Scientist: The target is a RICIN domain-containing protein from Saccharothrix, possibly just one domain of it, and the design is a 67-residue minibinder.

Target sequence: MRRPFLTLAVVGGMMLALVSQSGAAIAQSGERLNADYKIRNYATDQFLDSRGTGEVYTNPYYDSRNQEWELVDPQNGAVKIRNVETGMVLDSRGTGEVYTNPDFGDSRNQLWWIGDEDGRGFKVQNVATGMYLDARDSGEVYTNPDYESNNQRWVFHYLRG

Starting binder: MSDRRPPKVSYQRRNEDGEPEWVDVPIEDIAPDDPEAIAAAVEAVRRAYGGPLSNVLISFPLPRFRR

The two are predicted to dock like this:
């Protein structure tokens, strides 16, 4: 099924998850992104989800902090992706397994490049492994090599700043 | 000109097979901290849809991260 496309005219300012104002907009190491997101897989329409055990999966939409994530600690074009409920960060290793762990501070396995946006959302790439966040209909989440697949496309839904 | 994609209003509906799916509707730029603009955008999408919307969410371009 094709998704409907509607274009609406809106008067708006810019953009972004709001980190405006205070402090100069001077880019520097450690810039904080002050916003929470739900992260939906474009292929499955399920939302990235985690719980206190550190397990990561996708589930249908529901209103829970377990499905809410914040982008923190930007460095060198990458960020950590922290679960709002558990306070743990998205993590992965060379096996392709994805989970959350306490923030270790300096682990490249806990850093992700979010980019390559198109109309289907973003690719999310692990800095340590070079592999891409991926999911399938079962709700299983892992990383894989770069595929031209909607299963590696993630929509970031802004919740609050 | 810009690499940035427009913001979107997203909502849940049932597809042709009766299964839930999400619809993403591009909208013109608005500020994330402007609740009146957000409400107006959501209402415009609701009117075009012709009924109540379920589970409404908004997506904005992500900030650029320095490389």
């Amino acid at each position: 099924m094709r998704r409907p496309f509607l274009t609406l005219a809106v008067v708006g300012g810019m953009m972004l998850a709001l980190v405006s104002q205070s402090g100069a907009a001077i880019a520097q190491s450690g810039e904080r992104l002050n916003a929470d997101y739900k992260i939906r897989n474009y292929a499955t329409d399920q939302f990235l989800d985690s719980r206190g055990t550190g397990e990561v999966y996708t589930n249908p939409y529901y209103d829970s902090r377990n499905q809410e994530w914040e982008l923190v600690d930007p460095q060198n074009g990458a960020v950590k992706i922290r679960n709002v409920e558990t306070g743990m960060v998205l993590d992965s290793r060379g096996t392709g397994e994805v989970y959350t762990n306490p923030d270790f501070g300096d682990s490249r396995n806990q850093l992700w490049w979010i980019g390559d946006e198109d109309g289907r959302g973003f690719k999310v790439q692990n800095v340590a492994t070079g592999m891409y966040l991926d999911a399938r209909d079962s709700g299983e989440v892992y990383t894989n090599p770069d595929y031209e697949s909607n299963n590696q496309r993630w929509v970031f839904h802004y919740l609050r700043g | 000109m810009s690499d940035r994609r427009p913001p979107k209003v997203s909502y849940q509906r049932r597809n042709e097979d009766g299964e839930p799916e999400w619809v993403d509707v591009p909208i013109e730029d608005i500020a994330p901290d402007d609740p009146e603009a957000i409400a107006a955008a959501v209402e415009a999408v609701r009117r075009a849809y012709g009924g109540p919307l379920s589970n409404v969410l908004i997506s904005f371009p992500l900030p650029r991260f320095r490389r």

Where is the site?

Colleague: It spans target strands bearing R40, F47, F122 and F156 through Y158, with nearby loops that include Y61, G77 and E117 through G119. Every structure and outcome here is a computed prediction, with no binding measurements behind it.

Scientist: Each variant is compared with the working design, the best so far. What does V25A do? V25, in the binder's second strand, has no steady target contact.

Colleague: It is predicted to be very harmful, leaving no reliable binding pose. Interface contacts don't explain that. Valine suits strands better than alanine, so it may support the binder's own fold.

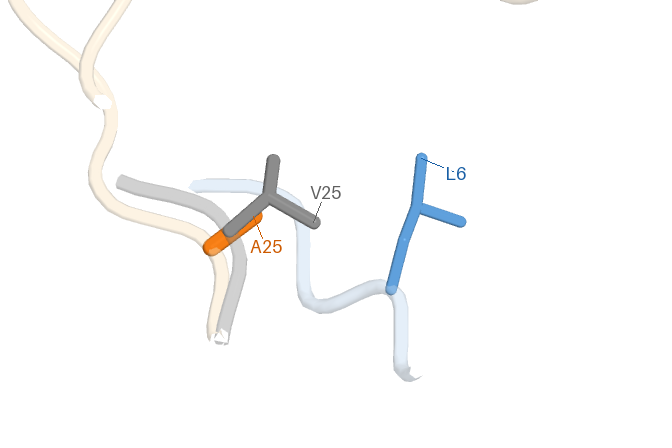
V25A near target L6, with the old side chain gray, the new one orange and target residues blue. In every panel, a dashed line is a polar contact in that particular model; the description keeps to bonds found in a majority of the models.

Scientist: What about E16D with L62K? Both are in binder loops. E16 has no regular partner, while L62 nestles against target Y37, L71, I114, F122 and F156.

Colleague: The pair is predicted to be harmful. D16 still touches nothing consistently, and K62 only grazes target F122. The pose moves, and although binder R5 gains a salt bridge to target E117, binder F65 loses target L33, G77 and V79. A charge in that greasy patch is the likelier cause, though it isn't tested alone.

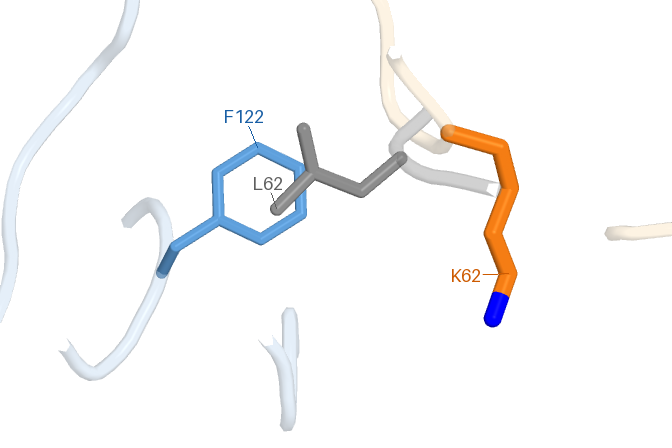
L62K beside target F122.

Scientist: And F65R? This binder loop residue rests on target L33, G77, V79 and I114.

Colleague: The prediction is strongly harmful, with no dependable pose. Those neighbors are nonpolar, so they probably suit a phenyl ring while offering little to compensate for burying arginine's charge.

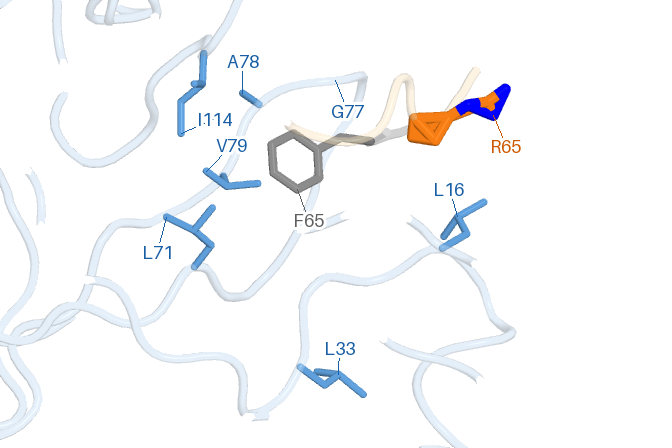
F65R among target residues including L33, G77, V79 and I114.

Scientist: Take W22Y with I58L. W22, in the binder's second strand, lies against target R40, D45, F47 and Y61, with a backbone hydrogen bond to D45. I58, in the third strand, bonds backbone to backbone with target Y158.

Colleague: Together they are predicted to be helpful, and both enter the working design. In an adjusted pose, Y22 keeps everything except target Y61, and L58 keeps its backbone bond. A smaller aromatic ring may fit more easily, but neither substitution can take the credit alone.

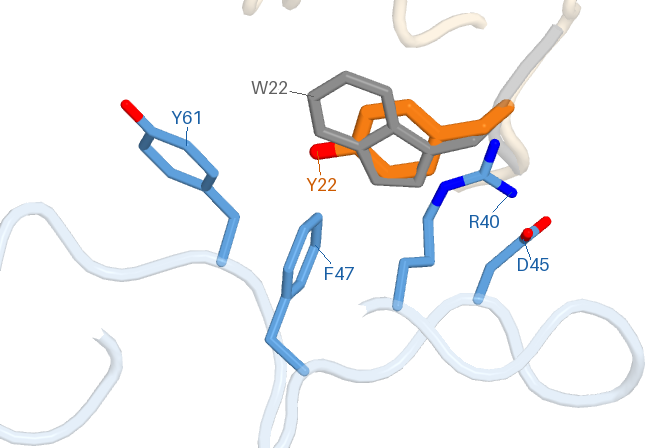
W22Y with target R40, D45, F47 and Y61.

Scientist: What happens with Q12E, in the binder's first strand? Q12 has no lasting contact with the target.

Colleague: This substitution is predicted to be helpful, so it is carried forward. The pose shifts and E12 brushes target Y61. So light a touch doesn't explain the gain.

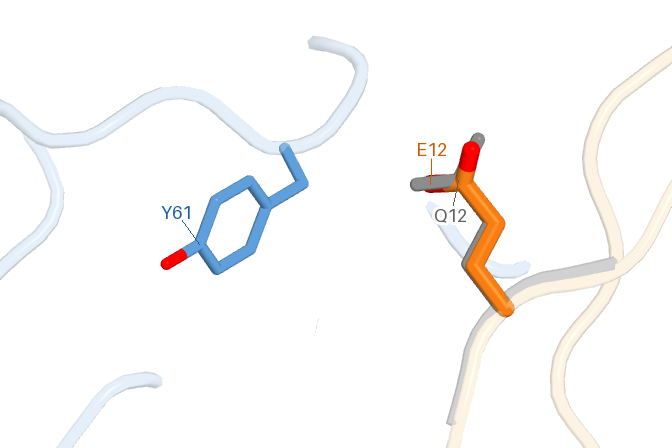
Q12E near target Y61.

Scientist: How about K8Y with P32I? K8, in the binder's first strand, hydrogen-bonds to the backbone of target G119, and loop residue P32 leans on target Y158.

Colleague: That variant is predicted to be harmful. I32 still meets Y158, but Y8 hardly reaches G119, and binder R5 slips off target D118 as the pose changes. Losing lysine's hydrogen bond could be responsible, as could losing proline's stiffness.

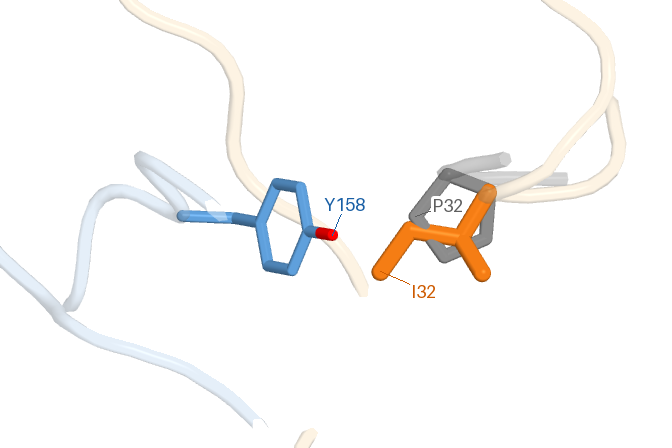
P32I against target Y158.

Scientist: What of P35E, in the binder's helix? P35 has no steady target partner.

Colleague: It is predicted to be harmless, with about the same result, and the working design stays as it is. The pose moves, but E35 finds no partner either, which probably explains the tolerance.

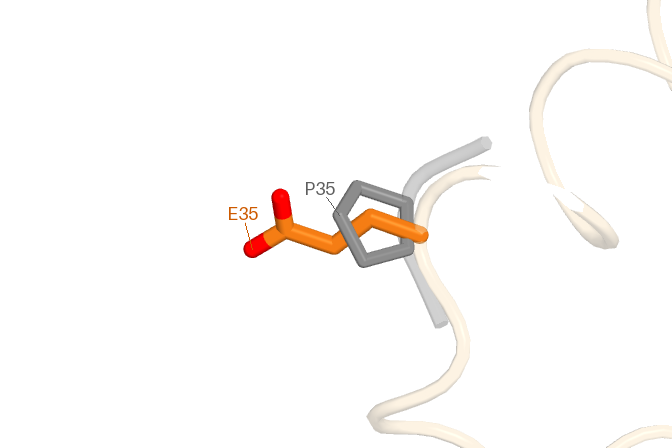
P35E, with no target residue close enough to draw.

Scientist: Consider L62M with R67S, both in the binder's tail. L62 now contacts target Y37, F122 and F156, and R67 rests on target N76 and hydrogen-bonds to it.

Colleague: This pair is predicted to be harmless, and isn't adopted. In a shifted pose, M62 keeps target F122 and F156 but loses Y37, while S67 makes no regular contact. Methionine presumably preserves the greasy character that lysine lacks, and the bond to N76 looks dispensable.

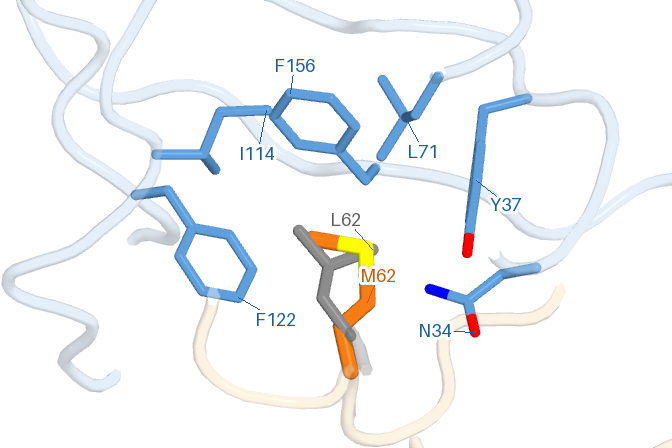
L62M among target residues including Y37, F122 and F156.

Scientist: And N55W? N55 is in a binder loop, against target Y61.

Colleague: That is predicted to be severely harmful. W55 reaches target R40 and F47 as well as Y61, but the pose changes, and binder Y22 loses R40, F47 and its backbone bond to target D45. The large ring seems to compete for the surface Y22 occupies, so its extra contacts come at a neighbor's expense.

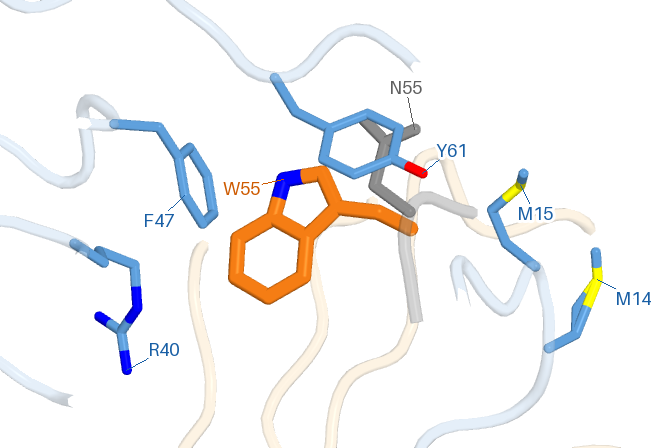
W55 from the N55W substitution, with target residues including R40, F47 and Y61.

Scientist: What about S10D with D24F? S10, in the binder's first strand, lightly touches target R40 and H157. D24, in the second, forms a salt bridge with R40.

Colleague: The combination is predicted to be very harmful, and no trustworthy pose emerges. Phenylalanine cannot form that salt bridge, and a new acid at position 10 apparently doesn't make up for it. That acid could also be a problem itself.

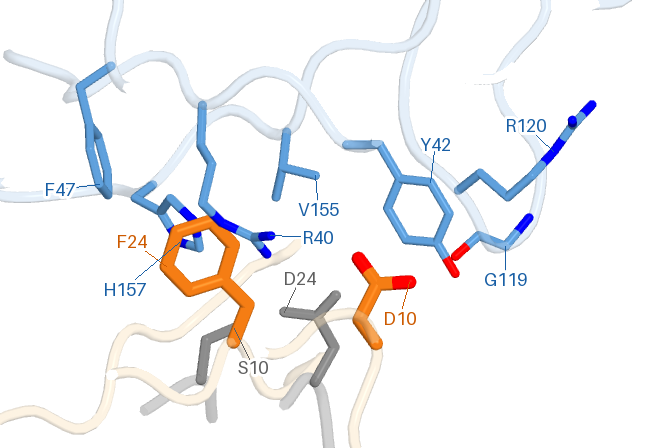
D24F and S10D with target residues including R40, Y42, F47 and H157.

Scientist: Suppose S10G comes with R64H. S10 has those light contacts with target R40 and H157, and R64, in the binder's tail, skims target A27.

Colleague: A strongly harmful effect is predicted, without a credible pose. Such faint contacts don't account for it. Glycine may loosen the strand, or position 10 may need something small and polar, but R64H could contribute too.

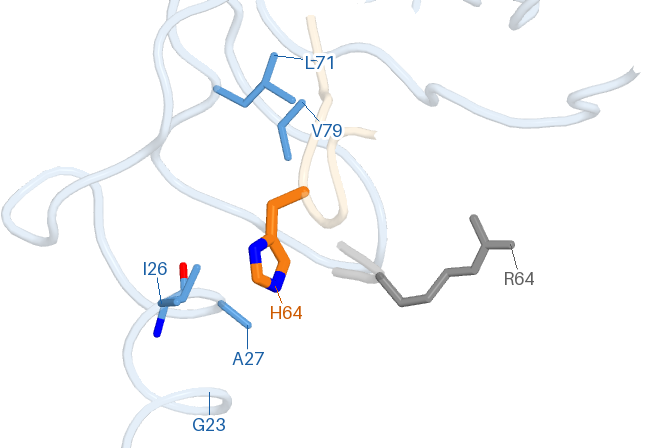
R64H near target residues including G23, I26 and A27.

Scientist: How does E12R with D33N fare? Binder E12 just touches target Y61, and binder loop residue D33 currently has no stable contact.

Colleague: It is predicted to be very harmful, with no well-defined pose. Both substitutions make the binder more positive, which might be unfavorable near target R40. That would fit the gain from Q12E, but the contacts don't establish it.

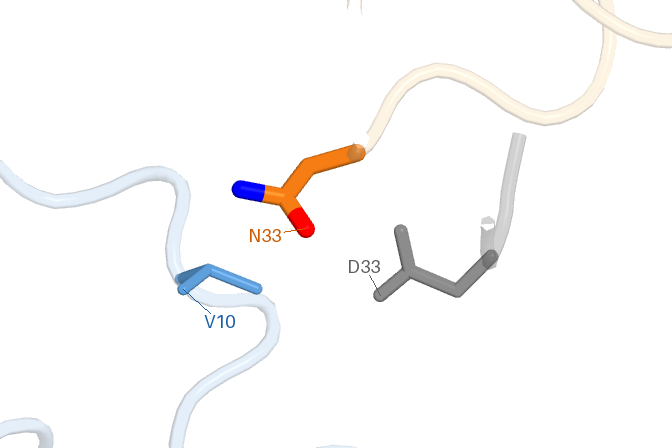
D33N near target V10.

Scientist: What if N55W is paired with F60M? Binder N55 sits against target Y61, and F60, in a binder loop, against target Y158.

Colleague: This is predicted to be severely harmful as well. M60 retains Y158, and binder L58 gains a backbone bond to target H157. But W55 again spreads onto target R40 and F47, and binder Y22 loses the same contacts in a shifted pose. N55W does that by itself, so we learn little about F60M.

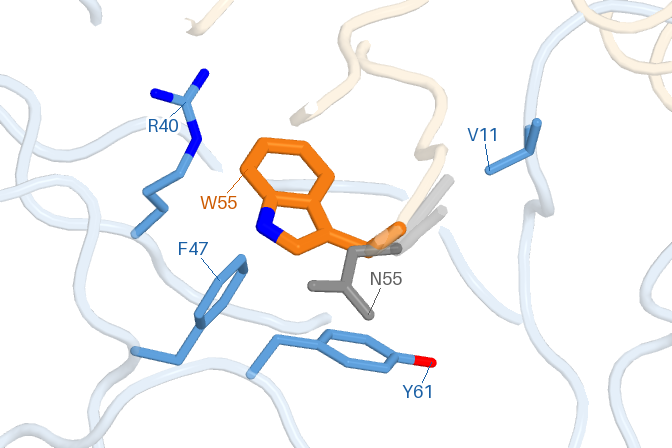
N55W near target V11, R40, F47 and Y61.

Scientist: Take D24N with L57I. Binder D24 has its salt bridge to target R40, and L57, in the third strand, lies on target F47, Y61 and H157.

Colleague: Though chemically modest, the pair is predicted to be very harmful, and the pose becomes unreliable. Asparagine removes the charge that pairs with R40, while isoleucine branches closer to the backbone and may fit those rings poorly. Either could be the cause.

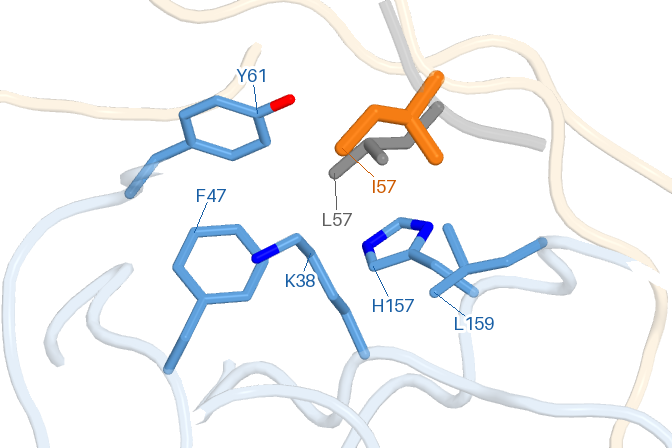
L57I among target residues including F47, Y61 and H157.

Scientist: And E12G with D24P? In the binder's strands, E12 grazes target Y61 and D24 pairs with target R40.

Colleague: The outcome is predicted to be strongly harmful, with no convincing pose. Two acids disappear, and glycine and proline both tend to disrupt strands. Every variant replacing D24 fares badly, which suggests its salt bridge matters, though each carries a second substitution.

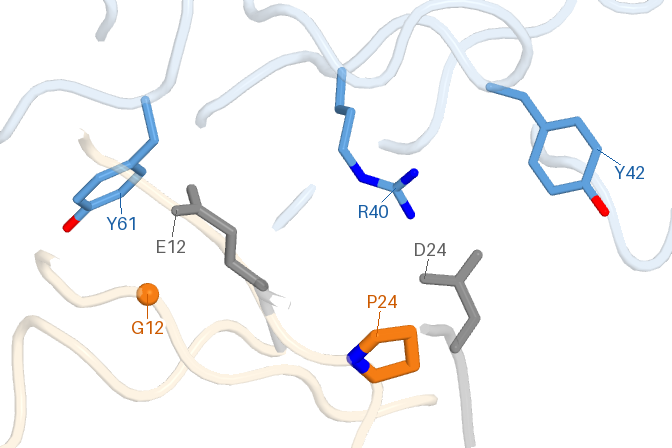
D24P and E12G with target R40, Y42 and Y61.

Scientist: What about R5Q with P35E? R5, in a loop near the binder's start, contacts target E117 and D118 and forms a salt bridge with E117. Helix residue P35 has no steady contact.

Colleague: These are predicted to be helpful, and the working design takes both. The pose adjusts, and Q5 lies along target E117, D118 and G119, with a backbone hydrogen bond to E117. E35 remains without a partner. Since P35E alone changes little, R5Q probably drives the gain, perhaps because a close fit to this loop outweighs the salt bridge.

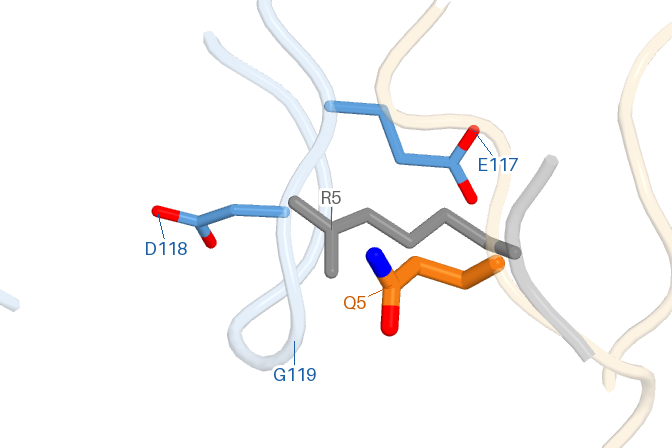
R5Q beside target E117, D118 and G119.

Scientist: What does P61K do? Binder P61, in the loop after the third strand, has no consistent target contact.

Colleague: It is predicted to be very harmful. K61 gains no partner, but the pose changes, and binder Q5 leaves target E117 and D118 for F122 and F156. Proline may hold the tail in a shape that positions its hydrophobic neighbors.

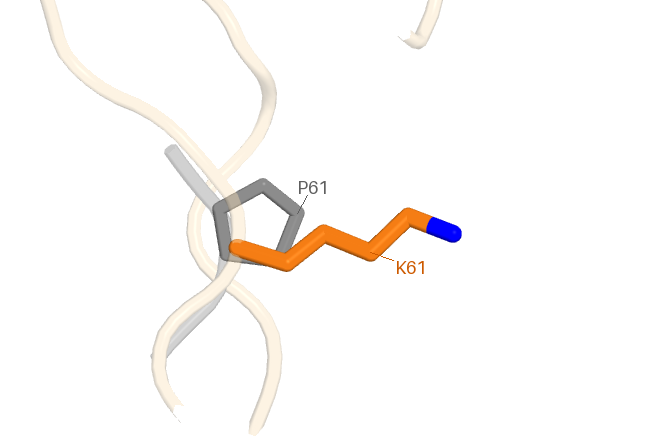
P61K, with no target residue near enough to show.

Scientist: How about E21H with S59L? E21, in the binder's second strand, brushes target D45, and S59, in the third, hydrogen-bonds to target H157.

Colleague: The prediction for this pair is severely harmful. H21 still just touches D45, while L59 trades the hydrogen bond for packing against target V155 and H157. The binder repositions, with Q5 again moving from target E117 and D118 to F122 and F156. Leucine may be too bulky here, though E21H isn't ruled out.

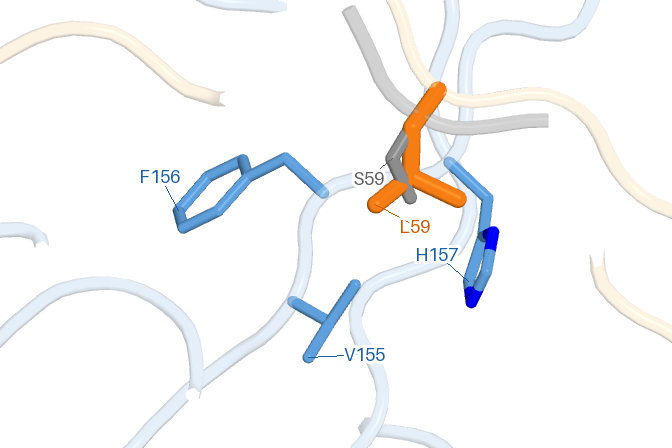
S59L with target V155, F156 and H157.

Scientist: Which design comes out best overall?

Colleague: The one carrying R5Q, Q12E, W22Y, P35E and I58L. It is predicted to be far better than the start, with a confidently modelled interface.

Final binder: MSDRQPPKVSYERRNEDGEPEYVDVPIEDIAPDDEEAIAAAVEAVRRAYGGPLSNVLLSFPLPRFRR

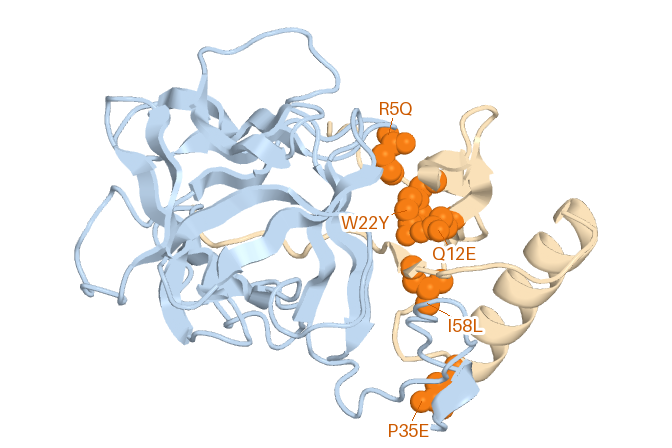
The final complex, with the target pale blue, the binder pale orange and side chains that differ from the start as orange spheres.

Scientist: So what does this target want from a binder?

Colleague: The predictions favor a strand whose backbone pairs with target Y158 at binder position 58, flanked by leucine at 57 against target F47, Y61 and H157, and a small hydrogen-bonding residue at 59 for H157. Binder P32 and F60 also rest on Y158. In the tail, they favor leucine or methionine at 62 for target F122 and F156, and phenylalanine at 65 for target V79 and I114.

Around target R40, they favor an aromatic residue at binder position 22 and an acid at 24, with glutamate at 12 near target Y61. Along target E117 through G119, they favor binder Q5 and K8. The support for positions 5, 8, 22, 24, 57 and 59 comes from paired substitutions, so it is less certain.

The predictions argue against positive charges at binder positions 62 and 65, a bulky ring at 55, and glycine or proline in the strands. They also favor keeping binder V25 and P61, which may maintain its shape without steadily touching the target.